# Nanobody designs against an ImmA/IrrE family metallo-endopeptidase

The target is an ImmA/IrrE family metallo-endopeptidase from Corynebacterium.

Target sequence: MNLTHHDGGRKGYWHPASRTISTRRGLTIAEYKSTLTHEIAHAFHGDHYCHGHYKQRQERRADKWAANLLLSPRDVEEALIFNPYPAVAAYDLEVTQHLLETWLRTNHEKITTQPH

Starting nanobody, numbered sequentially along the chain: QVQLVESGGGSVQAGGSLRLSCAASGTTFTIYIAGWFRQAPGKEREGVAALNVRRGNTYYADSVKGRFTVSLDNAKNTVYLQMNSLKPEDTALYYCAALLGSRGSGSFRDLKFYWGQGTQVTVSA

The predicted pose of the binder on its target:
Amino acid sequence: MNLTHHDGGRKGYWHPASRTISTRRGLTIAEYKSTLTHEIAHAFHGDHYCHGHYKQRQERRADKWAANLLLSPRDVEEALIFNPYPAVAAYDLEVTQHLLETWLRTNHEKITTQPH
Amino acid sequence: QVQLVESGGGSVQAGGSLRLSCAASGTTFTIYIAGWFRQAPGKEREGVAALNVRRGNTYYADSVKGRFTVSLDNAKNTVYLQMNSLKPEDTALYYCAALLGSRGSGSFRDLKFYWGQGTQVTVSA
Repeated sequence: MNLTHHDGGRKGYWHPASRTISTRRGLTIAEYKSTLTHEIAHAFHGDHYCHGHYKQRQERRADKWAANLLLSPRDVEEALIFNPYPAVAAYDLEVTQHLLETWLRTNHEKITTQPH
Repeated sequence: QVQLVESGGGSVQAGGSLRLSCAASGTTFTIYIAGWFRQAPGKEREGVAALNVRRGNTYYADSVKGRFTVSLDNAKNTVYLQMNSLKPEDTALYYCAALLGSRGSGSFRDLKFYWGQGTQVTVSA
């Protein structure tokens, strides 16, 4: 399996035929960690090119996988206690806001601090 | 070059246990993420368990939660999957995978991903 980089376009790609992950250059740390882990999820699950409903399912699975792997209830709760706004908490956790919100949708019962 | 080699697969009756091992050889890298994936015939590959080494975070698929445990022995560079209370639907080819970074870098920018060839687990009714 190969890791490479590209310019422009999406933040990340999984290319099943060549078993290659590509991430866009110039990403922030949060973007890079979130994007790379998301594409690794596709690679680990052996996701194929697809469209529509199947693509949406693959993307949701990859987001949940990456979120649960990069975030823990303890770390999320500590970040939200420090600053309850998801954009700031995500920055402190070194993940994208999208990935933090994915985690919160499926794990909110594991913490007592609520985001604003 | 780093190699990941799985072992511990085999045949077992339902209710039994197996422990899979995945040895990483020839590496001076730090392991950031290690995980186990499986694919049964005619099914999509699924993530079974994963471990964020630095934080201790674990992920388990709902179908294995409470039955499987992922762990890492840093001294041996070996990732384990303890599988208890095995069911026929756990029959699959199990893959080990790991995300490695340069020792001492502390940056995700130097990450490399490695994948094993898989070990077969067969659970009889």

All structures and binding effects here are computed, and only experiments could confirm them.

## 1. Phe113Trp

Phe113Trp is expected to hurt. The binder's Phe113, in CDR3, rests against the target's Met1 and Phe44. With tryptophan, the complex cannot be modelled reliably, perhaps because the larger ring fits poorly. The starting design remains the incumbent.

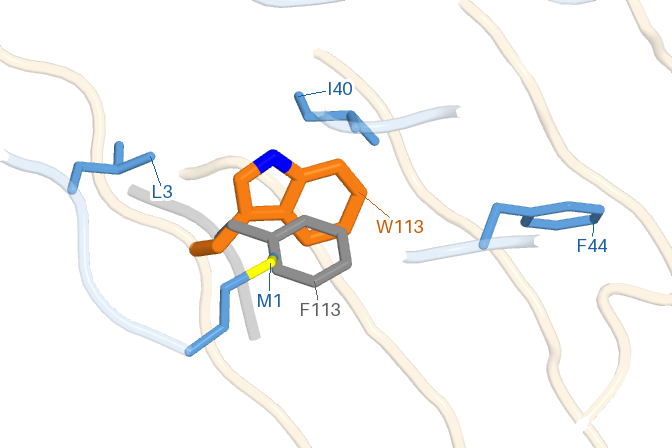
Phe113Trp near the target's Met1, Leu3, Ile40 and Phe44, with the old side chain gray, the new one orange and target residues blue. Dashes in these pictures mark polar contacts in a single prediction; the description keeps to bonds found in a majority of the models.

## 2. Phe113Tyr

Phe113Tyr is predicted to diminish binding. Tyrosine keeps the target's Met1 but exchanges Phe44 for Ile40. The binder shifts, its Glu44 loses a salt bridge to the target's Arg57, and its Arg54 approaches the target's similarly charged Lys33. A hydroxyl may be unwelcome in this nonpolar patch, and Phe113 stays.

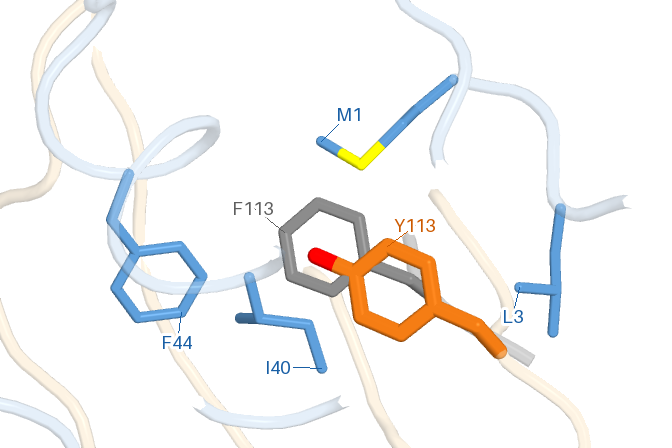
Phe113Tyr beside the target's Met1, Leu3, Ile40 and Phe44.

## 3. Ile33Met + Arg55Glu + Leu111Val

Together, Ile33Met + Arg55Glu + Leu111Val leave predicted binding about the same. In CDR1, Ile33 only grazes the target's Leu69, whereas methionine packs against Thr37, Leu69 and Leu70. In CDR2, glutamate replaces a salt bridge to the target's Asp75 with a pairing of like charges. CDR3 position 111 makes little contact either way. Gains and losses may cancel, and none of the changes is kept.

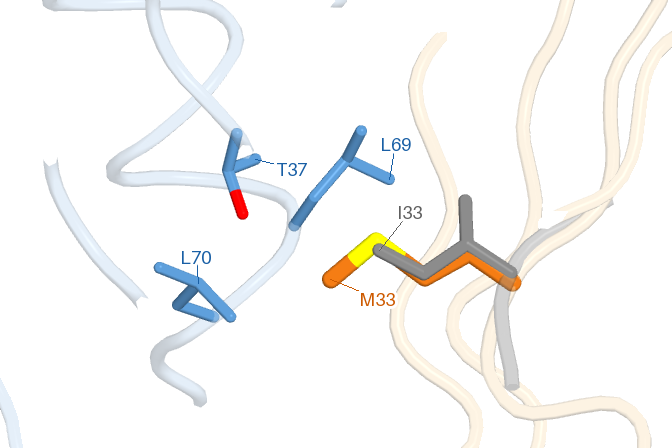
Ile33Met with the target's Thr37, Leu69 and Leu70.

## 4. Leu111Ile

Leu111Ile is expected to hurt, so the incumbent stands. Leucine brushes the target's Leu3 and Leu36, while isoleucine makes no consistent contact. The binder's Glu44 also loses its salt bridge, but it did so in design 3 without a net penalty, so the contacts explain little here.

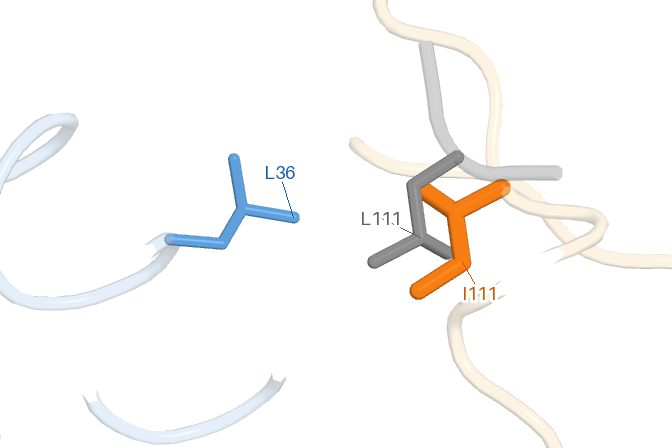
Leu111Ile near the target's Leu36.

## 5. Arg109Thr

Arg109Thr is predicted to boost binding and becomes the incumbent. The CDR3 arginine lies against the target's Tyr32, whereas threonine has no lasting partner. Elsewhere, the binder's Gly47 gains a backbone hydrogen bond with the target's Phe44, and its Tyr59 reaches the target's Leu69, though some framework contacts disappear. Any benefit seems indirect, perhaps because a shorter side chain lets the binder settle differently.

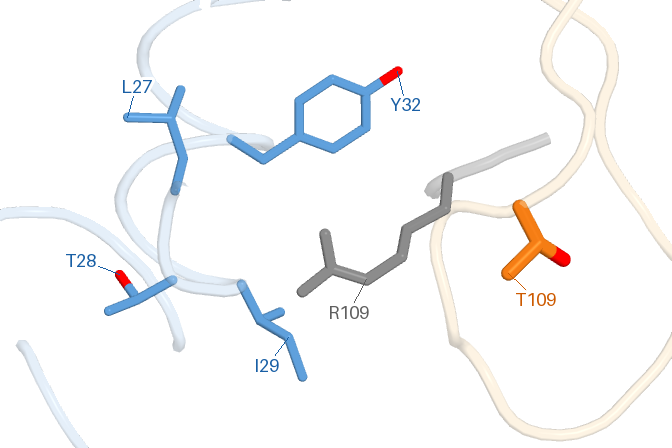
Arg109Thr near the target's Leu27, Thr28, Ile29 and Tyr32.

## 6. Leu51Pro + Arg55Lys + Asn57Ser

Leu51Pro + Arg55Lys + Asn57Ser is expected to hurt badly and is discarded. In the incumbent's CDR2, Leu51 skims the target's Leu69, Arg55 pairs with its Asp75, and Asn57 hydrogen-bonds to its backbone at Asn68, Leu69 and Leu71. The new design has no dependable modelled arrangement. Proline could distort CDR2, and serine may be too short for those bonds, but the effects cannot be separated.

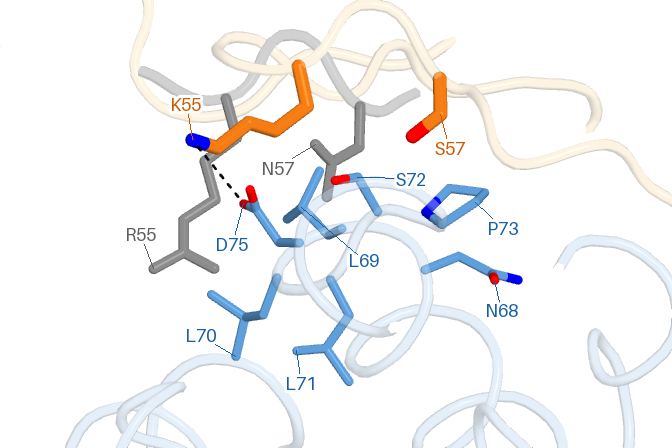
Asn57Ser and Arg55Lys beside the target's Asn68 to Pro73 and Asp75.

## 7. Tyr32Phe + Arg55Asn + Leu111Trp

Tyr32Phe + Arg55Asn + Leu111Trp is expected to help, and all three changes carry forward. The binder's CDR1 Tyr32 has no stable contact, but phenylalanine packs against the target's Leu70. Asn55 gives up the Asp75 salt bridge for hydrogen bonds to the target backbone at Leu69 and Leu70. Trp111 keeps leucine's contact with the target's Tyr32 and adds Leu36. Nonpolar packing and backbone bonding plausibly both contribute, although the binder also moves and no single change can take the credit.

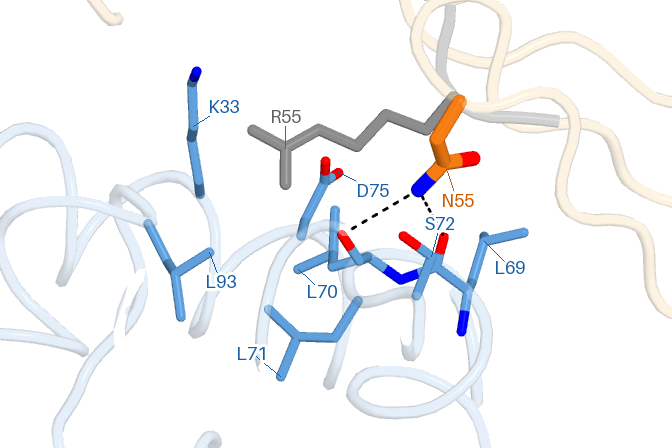
Arg55Asn among the target's Lys33, Leu69 to Ser72, Asp75 and Leu93.

## 8. Asn52Asp

Asn52Asp is predicted to diminish binding sharply. The binder's Asn52, in CDR2, packs against the target's Leu69 and hydrogen-bonds to its backbone. Aspartate yields no trustworthy model of the complex. It has nearly the same shape but cannot donate a hydrogen bond, and probably puts a negative charge beside a backbone carbonyl. Asn52 is retained.

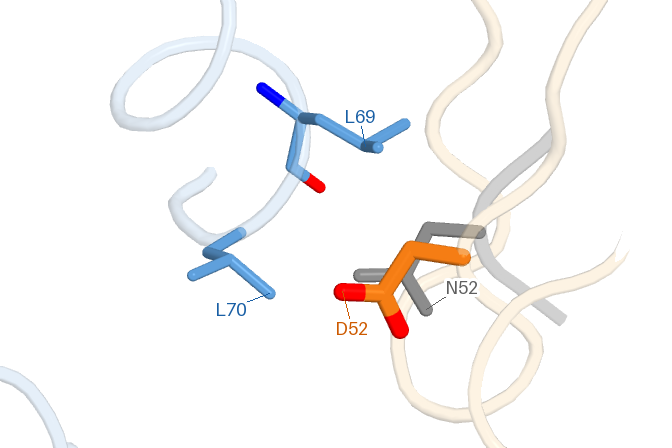
Asn52Asp next to the target's Leu69 and Leu70.

## 9. Asn57Pro

Asn57Pro is expected to hurt and is dropped. The binder's asparagine bonds to the target backbone at Asn68, Leu69 and Leu71, where a helix gives way to a loop. Helix ends often expose carbonyls that need a donor. Proline offers none and makes only glancing contact.

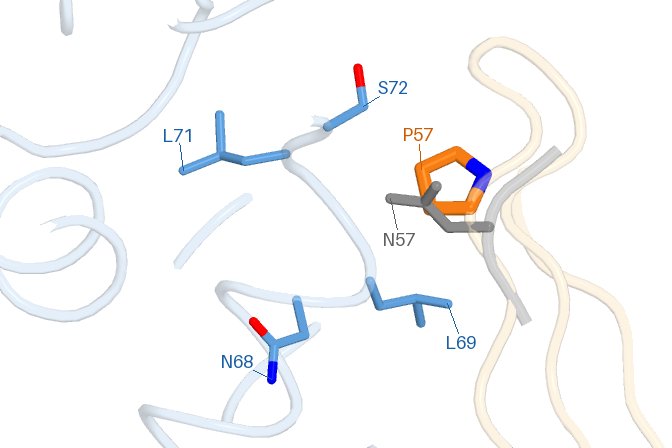
Asn57Pro facing the target's Asn68, Leu69, Leu71 and Ser72.

## 10. Phe32Leu + Asn52Asp + Phe108Ile

With Phe32Leu + Asn52Asp + Phe108Ile, predicted binding diminishes greatly, and the incumbent holds. The changes remove aromatic rings that lie against the target's Leu70 and Tyr32, along with the amide that bonds to its Leu69. The binder can no longer be placed with confidence. Asn52Asp does this alone, so little can be inferred about the two rings.

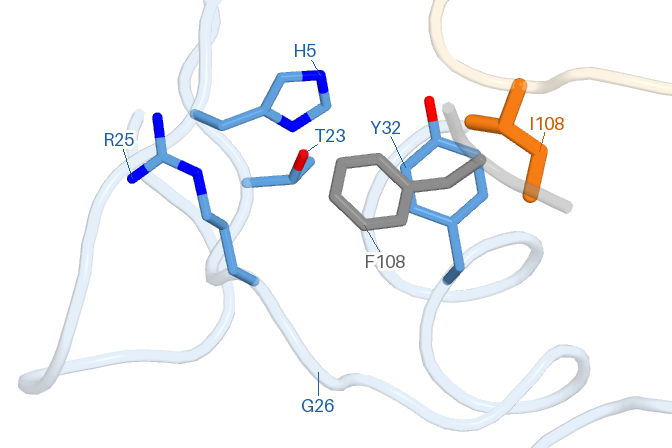
Phe108Ile near the target's His5, Thr23, Arg25, Gly26 and Tyr32.

## 11. Asn57Thr

Asn57Thr is predicted to diminish binding and is not kept. Threonine loses asparagine's backbone hydrogen bonds and only brushes the same stretch of target. The binder's Asn55 also loses its bond to the target's Leu69. Polarity alone seems insufficient, as a short hydroxyl lacks the reach and geometry of an amide.

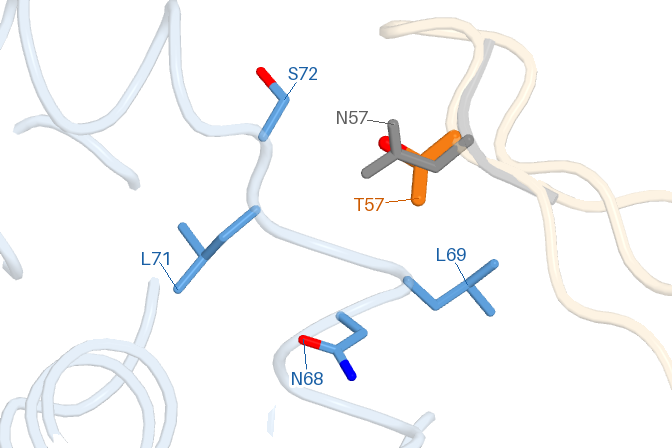
Asn57Thr alongside the target's Asn68, Leu69, Leu71 and Ser72.

## 12. Asn57Phe

Asn57Phe is expected to hurt severely. The ring lies against the target's Ser72 and Pro73 instead of bonding to the helix end, and the binder's Asn55 loses its bond to the target's Leu70. New packing apparently cannot replace this polar network, so Asn57 stays.

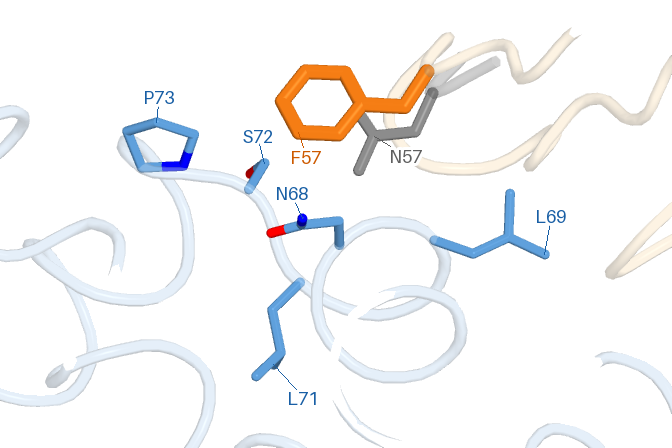
Asn57Phe with the target's Asn68, Leu69, Leu71, Ser72 and Pro73.

## 13. Ala50Pro

Predicted binding diminishes with Ala50Pro, which is set aside. The CDR2 alanine sits against the target's Phe44 and Trp65. Proline keeps both and adds Leu69, so the contacts do not explain the loss. It may strain the binder's backbone, since it restricts rotation and removes a backbone hydrogen-bond donor.

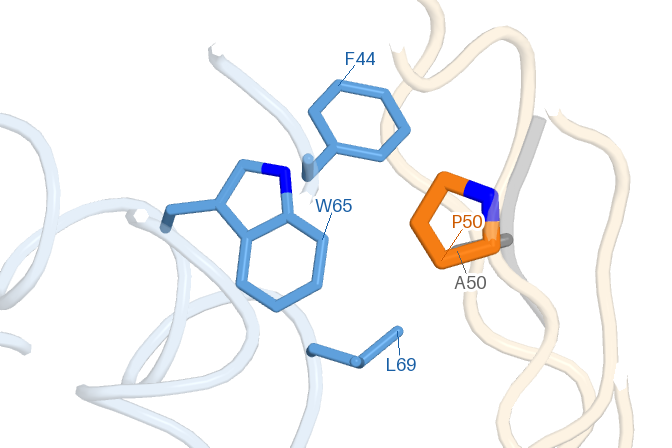
Ala50Pro against the target's Phe44, Trp65 and Leu69.

## 14. Phe113Lys

Phe113Lys is expected to hurt, leaving the incumbent in place. The binder's Phe113 now packs against the target's Met1, Leu3 and Ile40. Lysine keeps the first two and hydrogen-bonds to Asn2 and the Met1 backbone, but loses Ile40. Taken with tryptophan and tyrosine, this suggests a preference for a wholly nonpolar ring of modest size.

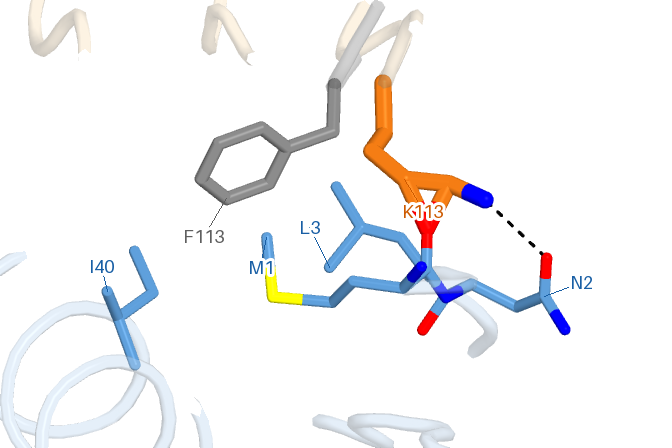
Phe113Lys by the target's Met1, Asn2, Leu3 and Ile40.

## 15. Tyr59Arg

Tyr59Arg is predicted to boost binding, making this design the incumbent. The CDR2 tyrosine packs only against the target's Trp65, while arginine extends across Trp65, Asn68 and Leu69. Its long, flexible chain may follow the helix surface better, apparently outweighing the lost bond between the binder's Asn55 and the target's Leu69.

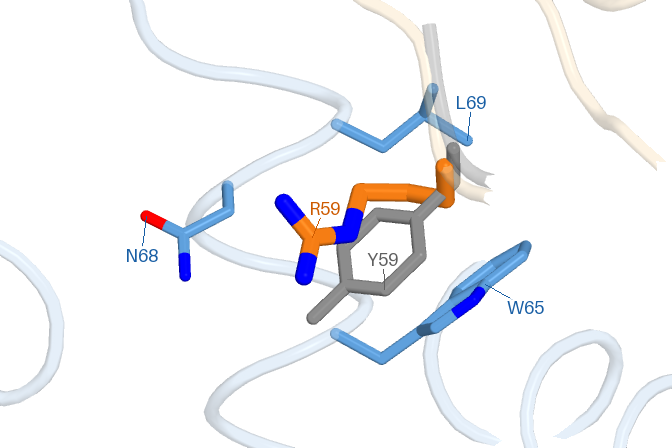
Tyr59Arg across the target's Trp65, Asn68 and Leu69.

## 16. Phe32Tyr + Arg59Tyr + Phe108Tyr

Phe32Tyr + Arg59Tyr + Phe108Tyr is expected to hurt greatly and is rejected. Binder position 32 loses the target's Lys33 and Leu70, and position 59 retreats to Trp65 alone. In CDR3, Tyr108 adds a backbone hydrogen bond with the target's Tyr32 but loses Ile29. Undoing Tyr59Arg probably contributes, though each change's share is unknown.

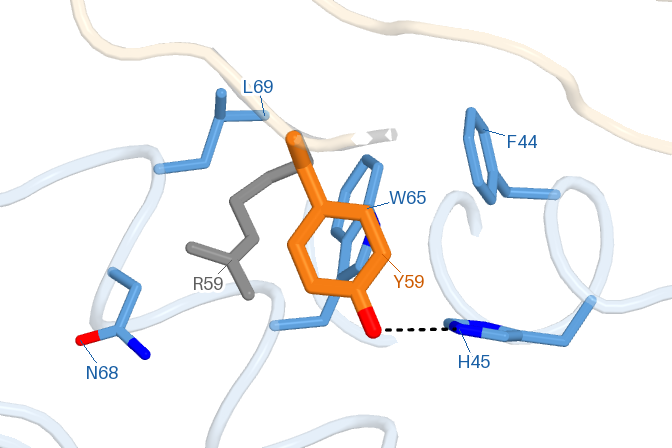
Arg59Tyr near the target's Phe44, His45, Trp65, Asn68 and Leu69.

## What the predictions favor

Design 15 is the best overall, carrying Tyr32Phe + Arg55Asn + Tyr59Arg + Arg109Thr + Leu111Trp. It has a confidently modelled interface and is predicted to bind far better than the starting nanobody.

Final sequence: QVQLVESGGGSVQAGGSLRLSCAASGTTFTIFIAGWFRQAPGKEREGVAALNVRNGNTRYADSVKGRFTVSLDNAKNTVYLQMNSLKPEDTALYYCAALLGSRGSGSFTDWKFYWGQGTQVTVSA

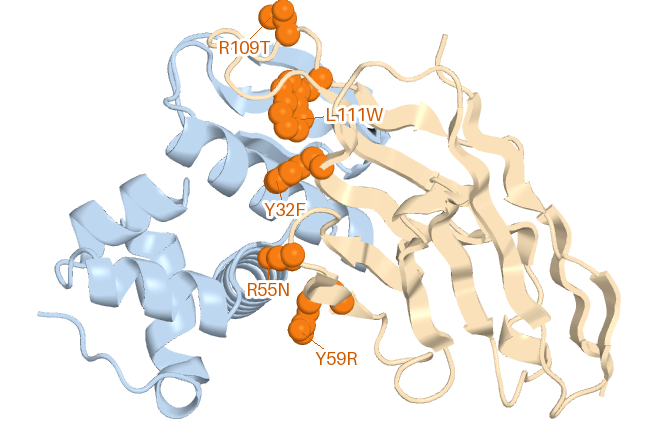
The final complex, with the target pale blue, the binder pale orange and side chains that differ from the start as orange spheres.

The predictions favor hydrogen-bond donors facing the target's backbone from Asn68 to Leu71. The binder's Asn52 and Asn57 have the clearest support, with Asn55 joining them. Nearby, its Arg59 spans the target's Trp65, Asn68 and Leu69, its small Ala50 fits against Phe44 and Trp65, and its Arg54 pairs with Asp75.

Aromatic packing carries much of the rest. The binder's Phe113 covers the target's Met1, Leu3 and Ile40, its Phe108 and Trp111 meet the target's Tyr32, and its Phe32 meets Lys33 and Leu70. Of these rings, only Phe113 is tested by itself. At binder position 109, threonine is preferred to arginine despite making no steady contact.

In the binder, the predictions argue against aspartate at 52, proline at 50, isoleucine at 111, and any of the replacements tried for Asn57 or Phe113. Extra contacts alone do not make a design better, especially when they cost the hydrogen bonds to the target's helix end.